Fitting an antibody to a charged helical surface

A helix covered in glutamates and lysines poses an awkward chemical problem. Its charged groups are already comfortable in water, so a binder that covers them has to offer something in exchange, and exposed hydrocarbon is scarce. The site here, on the small subunit of exonuclease VII from Candidatus Pelagibacteraceae, is such a surface, with a few isoleucines among the charges.

The target sequence is: MNPKNIPADIKNKSIEEAQKEVSEIIEILEKEENLENSLEKYHRLMFLNKYIEQKFKDKSKNISKKDFENIQNSLSKN

The starting antibody Fv is: VH: QVKLVESGGGVVQPGRSLRLSCEASGFNLDKYSIHWVRQAPGKGLEWVAVISKFGSLKYYADSVKGRFTISRDNSKNTVFMQMDSLRAEDTAVYYCHRFEVSKYYADDYWGQGTLVTVSS VL: DIQMTQSPSTLSASVGDRVTITCRASQFISSWLAWYQQKPGKAPKLLIYKASNLQSGVPSRFSGSGSETHFTLTISSLQPDDVATYYCQEDSSYPWTFGQGTKVEIK

Structure prediction before any mutation:
């Protein structure tokens, strides 16, 4: 599995939907003793977490951009 | 009062389809995983399928993979099982089951079952 | 997939007898095992969860033990109300699996 390529079905999820799937996979993993099935689920978690992190990173970048513009506008008035 | 009521069973020919419903009352279905368990006449219990509380995860017994589809509609407080390409060996009473083990308790609620008969 | 093997398939005993039913998993399932009782024409009823925890409302003559792959349901003193079929089920890994059942009868 190529860890750089987030599966398409994950990319269609909202942050909330992805977080819900993460929580449900974790619940299954707490009880599962089969290594092959666990590894597949851990890989799925890795992609979900990467996707969620990227979504928050994109939101944080947009906030920082707005903060920078506000500073520039404030300096211009002063 | 927690209740689960199955419906949609009947007599059908092999190769046909049925859709089972499991309607919940006394609790919000959107907080629980729901299972289907079946029992052929005079035989033991067989776990069939599960849908997670958010619907993100679905699992099936090997005997029904590719033929049965579990789904939920939380606005109707109902879980469904679409059963396609039915076979004689699918003849059984089908139960829906709310089951969850937590640190301090277990949930165990069953419906009354609905009979599916697949025969020529 | 995990296979669950129960023994015996049928058990006859007298009122007051100690009854033991065993269940073996084909893989390690830790303690993720449940025991159910089923009477004819009724849905199953949970007796024991997580191998050894007695479900609320279940008589204390029922107990469960074991871990990993070998599990036991014990009825310390068989009563007429205990005539039923008993199933183990692993709830460790999907797909979940029931044992084939043990029918308990009074002699």
């Amino acid at each position: 599995m190529n860890p750089k390529n987030i599966p398409a079905d994950i990319k269609n999820k909202s942050i909330e939907e992805a977080q819900k799937e993460v929580s449900e996979i974790i619940e299954i993993l707490e009880k599962e003793e089969n290594l092959e099935n666990s590894l597949e689920k851990y890989h799925r978690l890795m992609f979900l977490n990467k996707y969620i992190e990227q979504k928050f990173k994109d939101k944080s970048k947009n906030i920082s951009k707005k903060d920078f513009e506000n500073i520039q506008n404030s300096l211009s008035k002063n | 009062q927690v209740k689960l009521v199955e419906s949609g069973g009947g007599v059908v020919q092999p190769g046909r389809s049925l859709r089972l419903s499991c309607e919940a009352s006394g609790f919000n279905l959107d907080k629980y995983s729901i299972h289907w368990v079946r029992q052929a006449p005079g035989k033991g219990l067989e776990w069939v399928a599960v849908i997670s509380k958010f619907g993100s995860l679905k699992y099936y017994a090997d005997s029904v993979k590719g033929r049965f589809t579990i789904s939920r509609d939380n606005s109707k407080n109902t879980v469904f099982m679409q059963m396609d390409s039915l076979r004689a060996e699918d003849t059984a009473v089908y139960y829906c089951h709310r089951f969850e083990v937590s640190k301090y308790y277990a949930d165990d609620y069953w419906g009354q079952g609905t009979l599916v008969t697949v025969s020529s | 997939d995990i296979q669950m093997t129960q023994s015996p398939s049928t058990l006859s005993a007298s009122v007051g007898d100690r009854v033991t039913i065993t269940c073996r998993a084909s893989q390690f399932i830790s303690s993720w095992l449940a025991w159910y009782q089923q009477k004819p024409g009724k849905a199953p009823k949970l007796l024991i969860y997580k191998a050894s925890n007695l479900q609320s409302g279940v008589p204390s003559r029922f107990s469960g033990s074991g871990s990993e792959t070998h599990f036991t349901l014990t009825i310390s003193s068989l009563q007429p109300d205990d005539v039923a079929t008993y199933y183990c089920q692993e709830d460790s890994s999907y797909p979940w699996t029931f044992g084939q059942g043990t029918k308990v009868e009074i002699k």

Residues are numbered sequentially along each chain, not by an antibody numbering scheme. All structures and binding outcomes here are computer predictions, and none is a measurement.

At the start, heavy-chain CDR-H2 lies along the target helix from K20 to I28, while light-chain CDR-L1 and CDR-L3 meet target K31, E32 and E33 at the helix's end and in the following loop. Each trial makes one edit to the best design so far and is compared with it.

What does heavy-chain S56V do in CDR-H2? The modelled interaction gets weaker. Serine rests against target E21 and hydrogen-bonds to target E24, whereas valine keeps only the E21 contact. Neighbouring heavy-chain L57 also shifts from target I28 toward E21. Valine probably costs a polar bond without adding enough packing in return, and the edit is dropped.

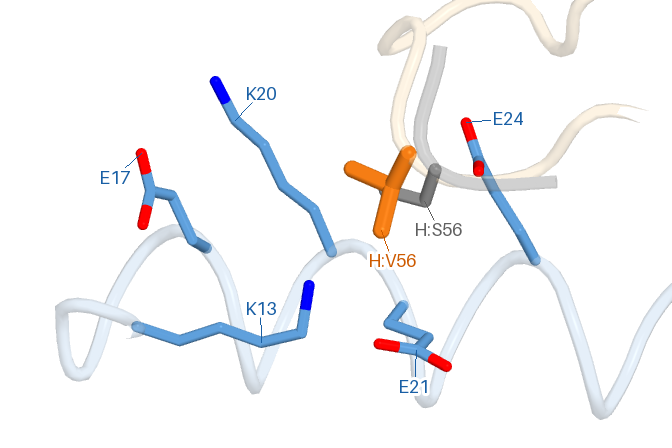
Heavy-chain S56V near target K20, E21 and E24, with the old side chain in gray, the new one in orange and target residues in blue. In every panel, a dashed line is a polar contact in that particular model; the text goes by what most predictions agree on, which may be fewer bonds.

How does heavy-chain Y59E fare, further along the same loop? Computed binding stays about level. The tyrosine's contact with target I28 gives way to a salt bridge with target K41, and heavy-chain K53 loses a backbone hydrogen bond to target E24. Gains and losses seem to cancel, so tyrosine stays.

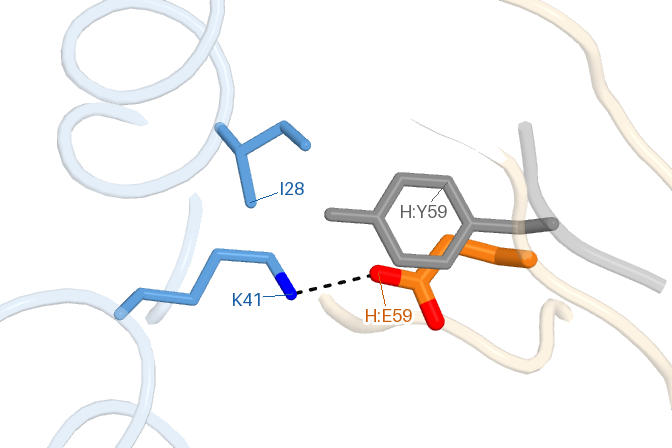
Heavy-chain Y59E with target I28 and K41.

Does light-chain I29M, in CDR-L1, make a difference? Very little, by the prediction. Isoleucine and methionine both only graze target E33. Elsewhere, heavy-chain L57 gains contact with target E21 and light-chain S92 loses its hydrogen bond to the backbone of target K31. The edit is not kept.

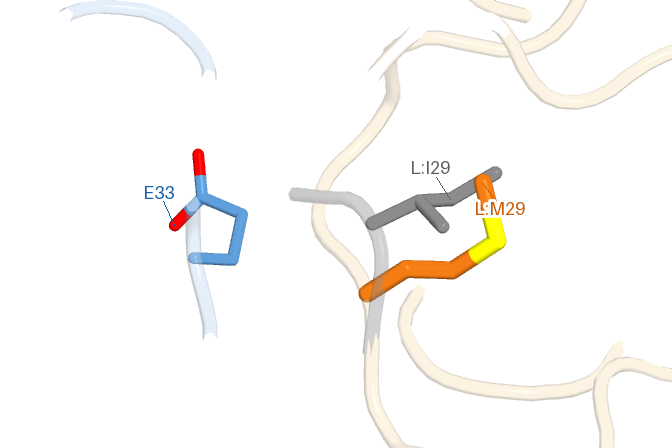
Light-chain I29M beside target E33.

What about a ring there, with light-chain I29Y? Again the modelled interaction holds steady. Tyrosine makes no more of target E33 than isoleucine does, although heavy-chain L57 again reaches target E21. Position 29 appears too peripheral to matter much, and isoleucine remains.

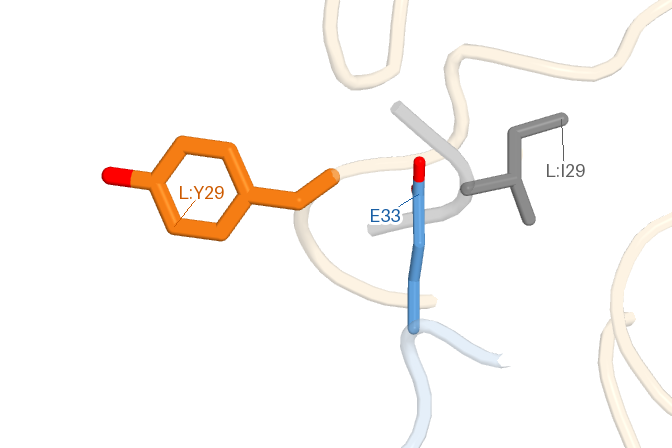
Light-chain I29Y beside target E33, with the old binder laid onto the new pose.

What happens with light-chain D91T in CDR-L3? Computed binding is essentially unchanged. Aspartate lies against target K31, forming a salt bridge and a backbone hydrogen bond, while threonine hardly reaches it. The contacts do not explain why that loss costs so little. With nothing gained, aspartate stays.

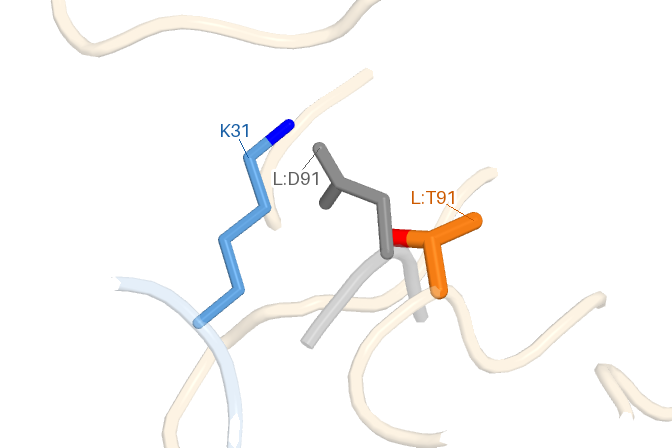
Light-chain D91T with target K31.

And light-chain D91Q? Computed binding goes down. Glutamine gives up the same interactions with target K31, while heavy-chain L57 picks up target E21. Since threonine is also neutral, lost charge cannot be the whole explanation. The longer side chain may be harder to accommodate, and it is discarded.

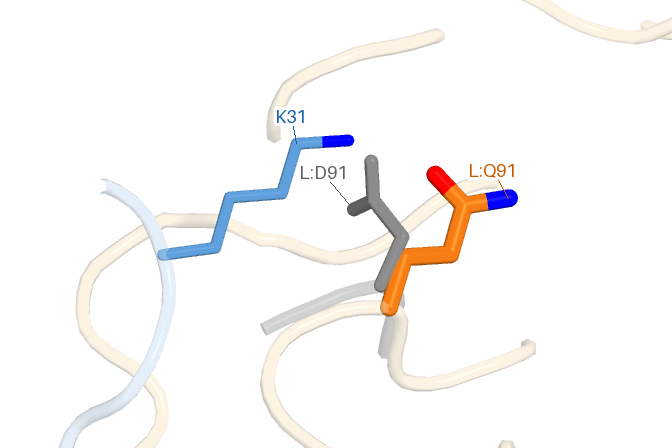
Light-chain D91Q with target K31.

Back in CDR-H2, what comes of heavy-chain S52M? The modelled interaction gets stronger. Serine touches only target E24, to which it hydrogen-bonds, but methionine stretches across target E24, E27 and I28.

The loop resettles around it. Heavy-chain F54 gains target S23, heavy-chain L57 trades target I28 for E21, and the backbone of heavy-chain G55 bonds to target E24. The hydrogen bonds to E24 from the heavy-chain K53 backbone and S56 side chain go. The likely benefit is broader packing, since even glutamates have hydrocarbon stems to lean on, while backbone groups still satisfy the E24 carboxylate. S52M joins the best design so far.

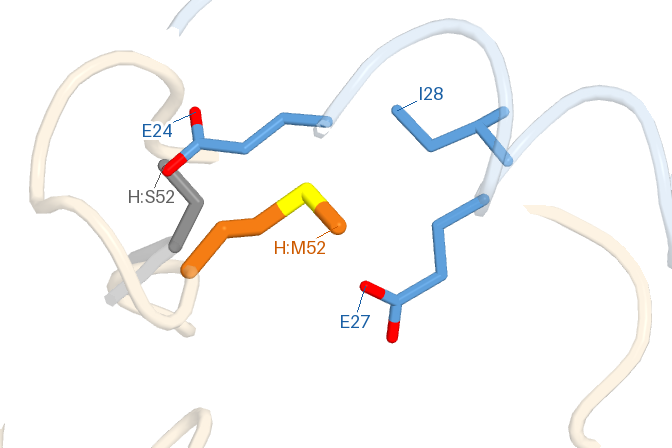
Heavy-chain S52M with target E24, E27 and I28.

Does heavy-chain F54H shift the balance? Computed binding barely moves. Histidine lacks phenylalanine's contact with target S23, but still lies on target K20 and E24 and keeps the backbone hydrogen bond to E24. The smaller ring seems to cover what matters, though it brings no advantage and is not adopted.

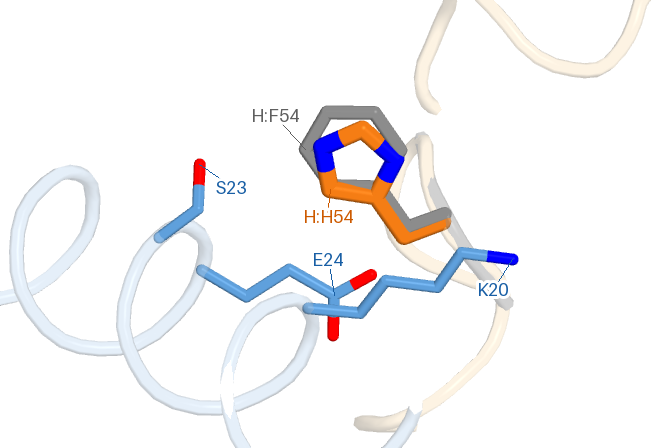
Heavy-chain F54H with target K20, S23 and E24.

What does heavy-chain S56I do alongside M52? Computed binding goes up. By now serine touches target E21 and bonds to target E24 only through its backbone. Isoleucine preserves both interactions and adds packing against target K20 and E24.

Why would this differ from valine? Isoleucine is one carbon longer, and it replaces a serine whose side-chain hydrogen bond has already gone. Either could matter, and the trials do not separate reach from context. The best design so far now carries heavy-chain S52M+S56I.

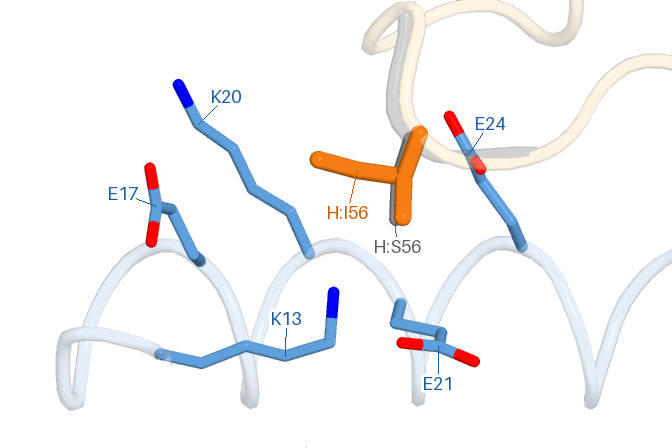
Heavy-chain S56I with target K20, E21 and E24.

How does light-chain W32L play out in CDR-L1? The modelled interaction weakens. Tryptophan lies against target K31, whereas leucine only brushes target K31 and E33. Light-chain D91 loses its salt bridge and backbone hydrogen bond to K31, and heavy-chain M52 slips off target E27, though light-chain S30 gains a hydrogen bond to E33. A broad aromatic face suits lysine and may hold it in place for its other partners. Tryptophan stays.

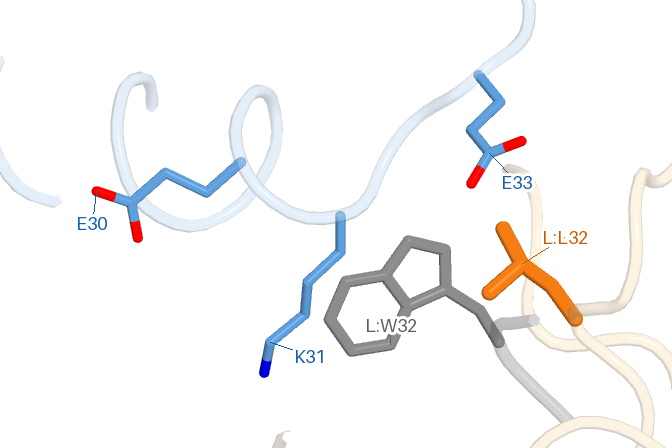
Light-chain W32L with target E30, K31 and E33.

What follows from light-chain Y94L in CDR-L3? Computed binding is much the same. Leucine takes over the tyrosine's packing against target I28, which suggests that nonpolar contact matters here more than the ring or hydroxyl. The edit is not carried forward.

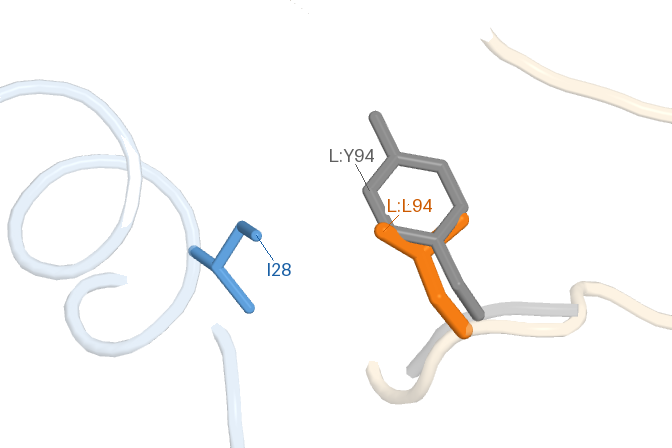
Light-chain Y94L with target I28.

What is the effect of an acid in CDR-L1, light-chain W32D? The modelled interaction gets far weaker. The tryptophan's cover over target K31 disappears, and aspartate sits close to the like charge of target E33. Light-chain D91 loses its backbone bond to K31, while heavy-chain M52 and F54 lose target E27 and S23, respectively. A new salt bridge from heavy-chain E100 to K31 does not rescue it. Repulsion added to lost packing plausibly explains a larger drop than with leucine, and the edit is rejected.

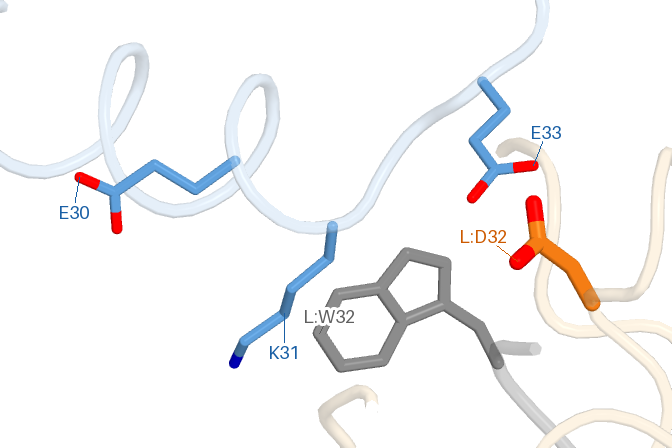
Light-chain W32D with target E30, K31 and E33.

Does heavy-chain F54Y change anything? Computed binding stays about where it is. Tyrosine reproduces phenylalanine's packing on target K20, S23 and E24, along with the backbone bond to E24. Its hydroxyl finds no evident partner, and phenylalanine remains.

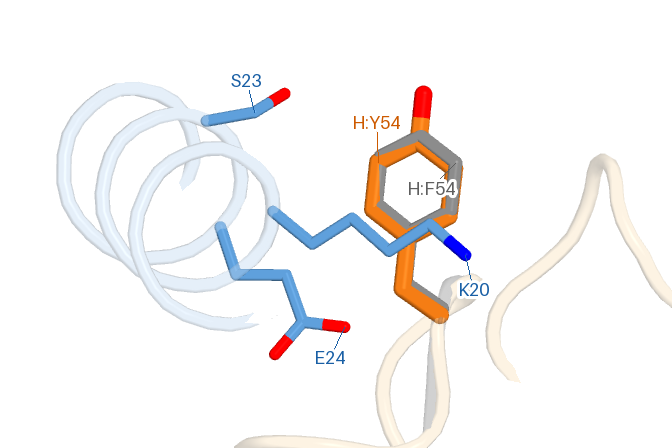
Heavy-chain F54Y with target K20, S23 and E24.

What about heavy-chain S33A, over in CDR-H1? The modelled interaction is about as strong as before. Serine only skims target E27, and alanine makes no consistent target contact. Heavy-chain F54 also loses target S23. Both contacts look marginal, and the edit is set aside.

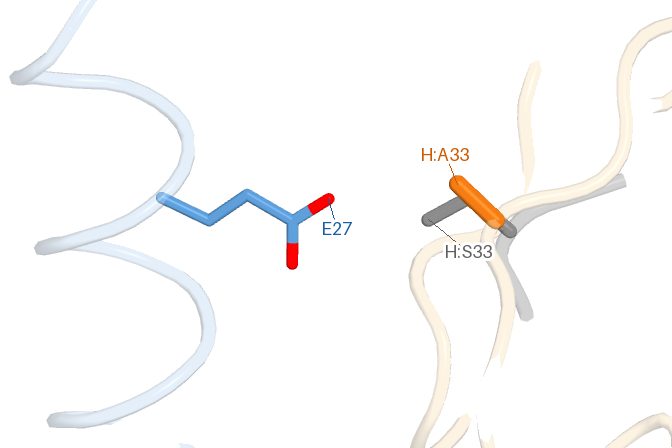
Heavy-chain S33A near target E27.

How does heavy-chain F54H behave now that I56 is present? Once more, computed binding is level. Histidine gives up target S23 but keeps the packing on target K20 and E24 and the backbone bond. The tolerance holds with either neighbour, and phenylalanine is retained.

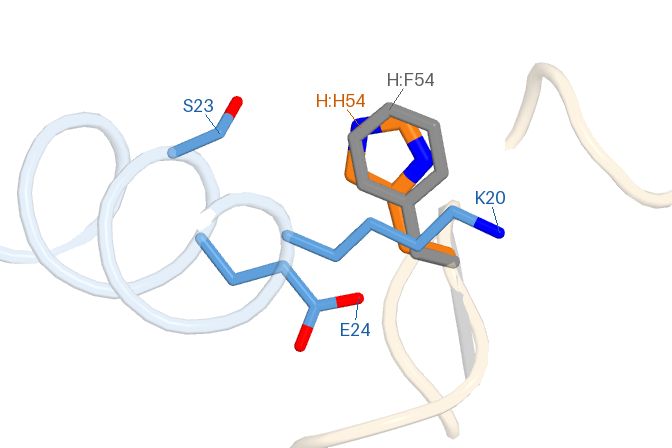
Heavy-chain F54H with target K20, S23 and E24.

What does the branched side chain of heavy-chain M52L bring? There is no real change in computed binding. Leucine covers target E24 and I28 but lacks methionine's contact with target E27, which heavy-chain K53 picks up. Hydrophobic bulk reaching I28 seems to be the shared asset. Methionine stays.

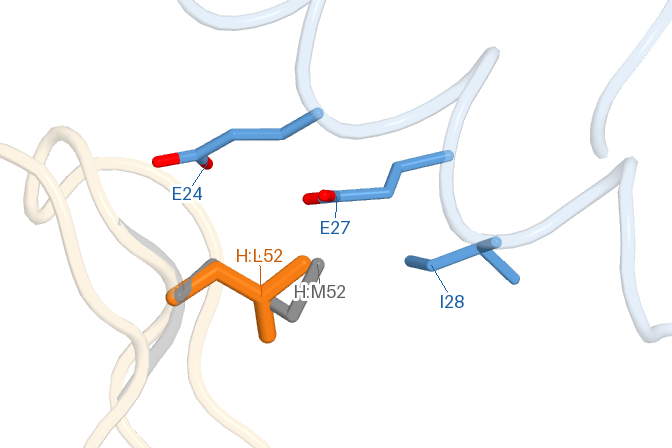
Heavy-chain M52L with target E24, E27 and I28.

Where does heavy-chain Y59H lead? The modelled interaction hardly changes. Histidine largely withdraws from target I28, where tyrosine packs, while heavy-chain I56 gains contact with target E17. As with glutamate, giving up this contact appears affordable but earns nothing, so the edit is left out.

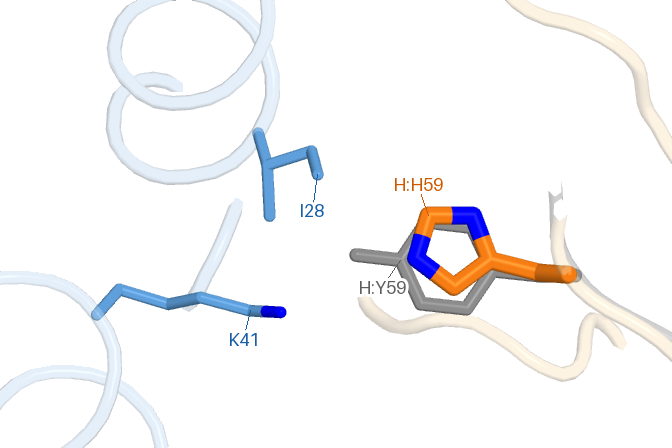
Heavy-chain Y59H with target I28 and K41.

What happens with heavy-chain K53A? Computed binding is about the same. Lysine forms a salt bridge with target E27 in the starting design, but by now only brushes target S23, E24 and E27. Alanine just grazes E24. There is apparently little left to lose, and lysine stays.

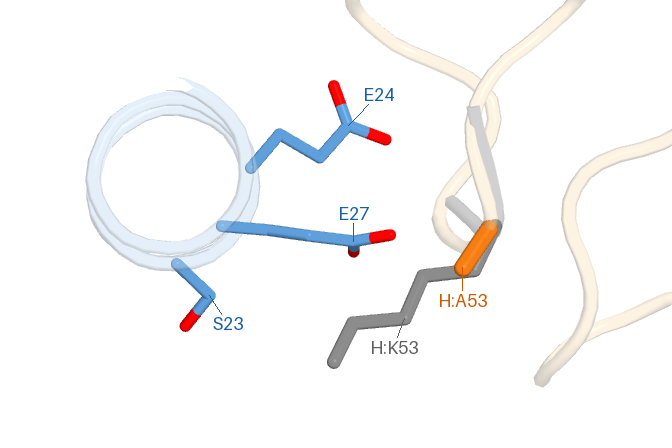
Heavy-chain K53A with target S23, E24 and E27.

The best design overall is heavy-chain S52M+S56I with the light chain unchanged. Its computed binding is far stronger than at the start, and its interface is predicted with confidence.

Its sequence is: VH: QVKLVESGGGVVQPGRSLRLSCEASGFNLDKYSIHWVRQAPGKGLEWVAVIMKFGILKYYADSVKGRFTISRDNSKNTVFMQMDSLRAEDTAVYYCHRFEVSKYYADDYWGQGTLVTVSS VL: DIQMTQSPSTLSASVGDRVTITCRASQFISSWLAWYQQKPGKAPKLLIYKASNLQSGVPSRFSGSGSETHFTLTISSLQPDDVATYYCQEDSSYPWTFGQGTKVEIK

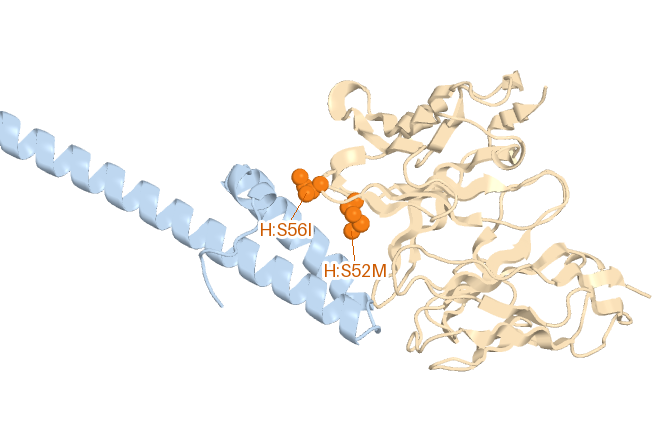
The whole final complex, with the target in pale blue, the binder in pale orange and side chains that differ from the start as orange spheres.

For this target, the predictions favor hydrophobic side chains laid along the helix, with backbone groups supplying the hydrogen bonds. That means methionine or leucine at heavy-chain 52, reaching target I28, and isoleucine beside it at heavy-chain 56, covering target K20, E21 and E24. Heavy-chain 54 accepts phenylalanine, tyrosine or histidine, L57 adds packing, and the backbone of heavy-chain 54 to 57 holds E24.

On the light chain, the predictions favor tryptophan at 32 against target K31, aspartate or threonine at 91, and tyrosine or leucine at 94 against target I28. Light-chain 29 and heavy-chain 33, 53 and 59 tolerate the edits tried without gaining from them. The things to avoid are trading a hydrogen bond for no extra packing, as valine does at heavy-chain 56, glutamine at light-chain 91, and replacing light-chain W32 with something smaller, above all an acid next to target E33.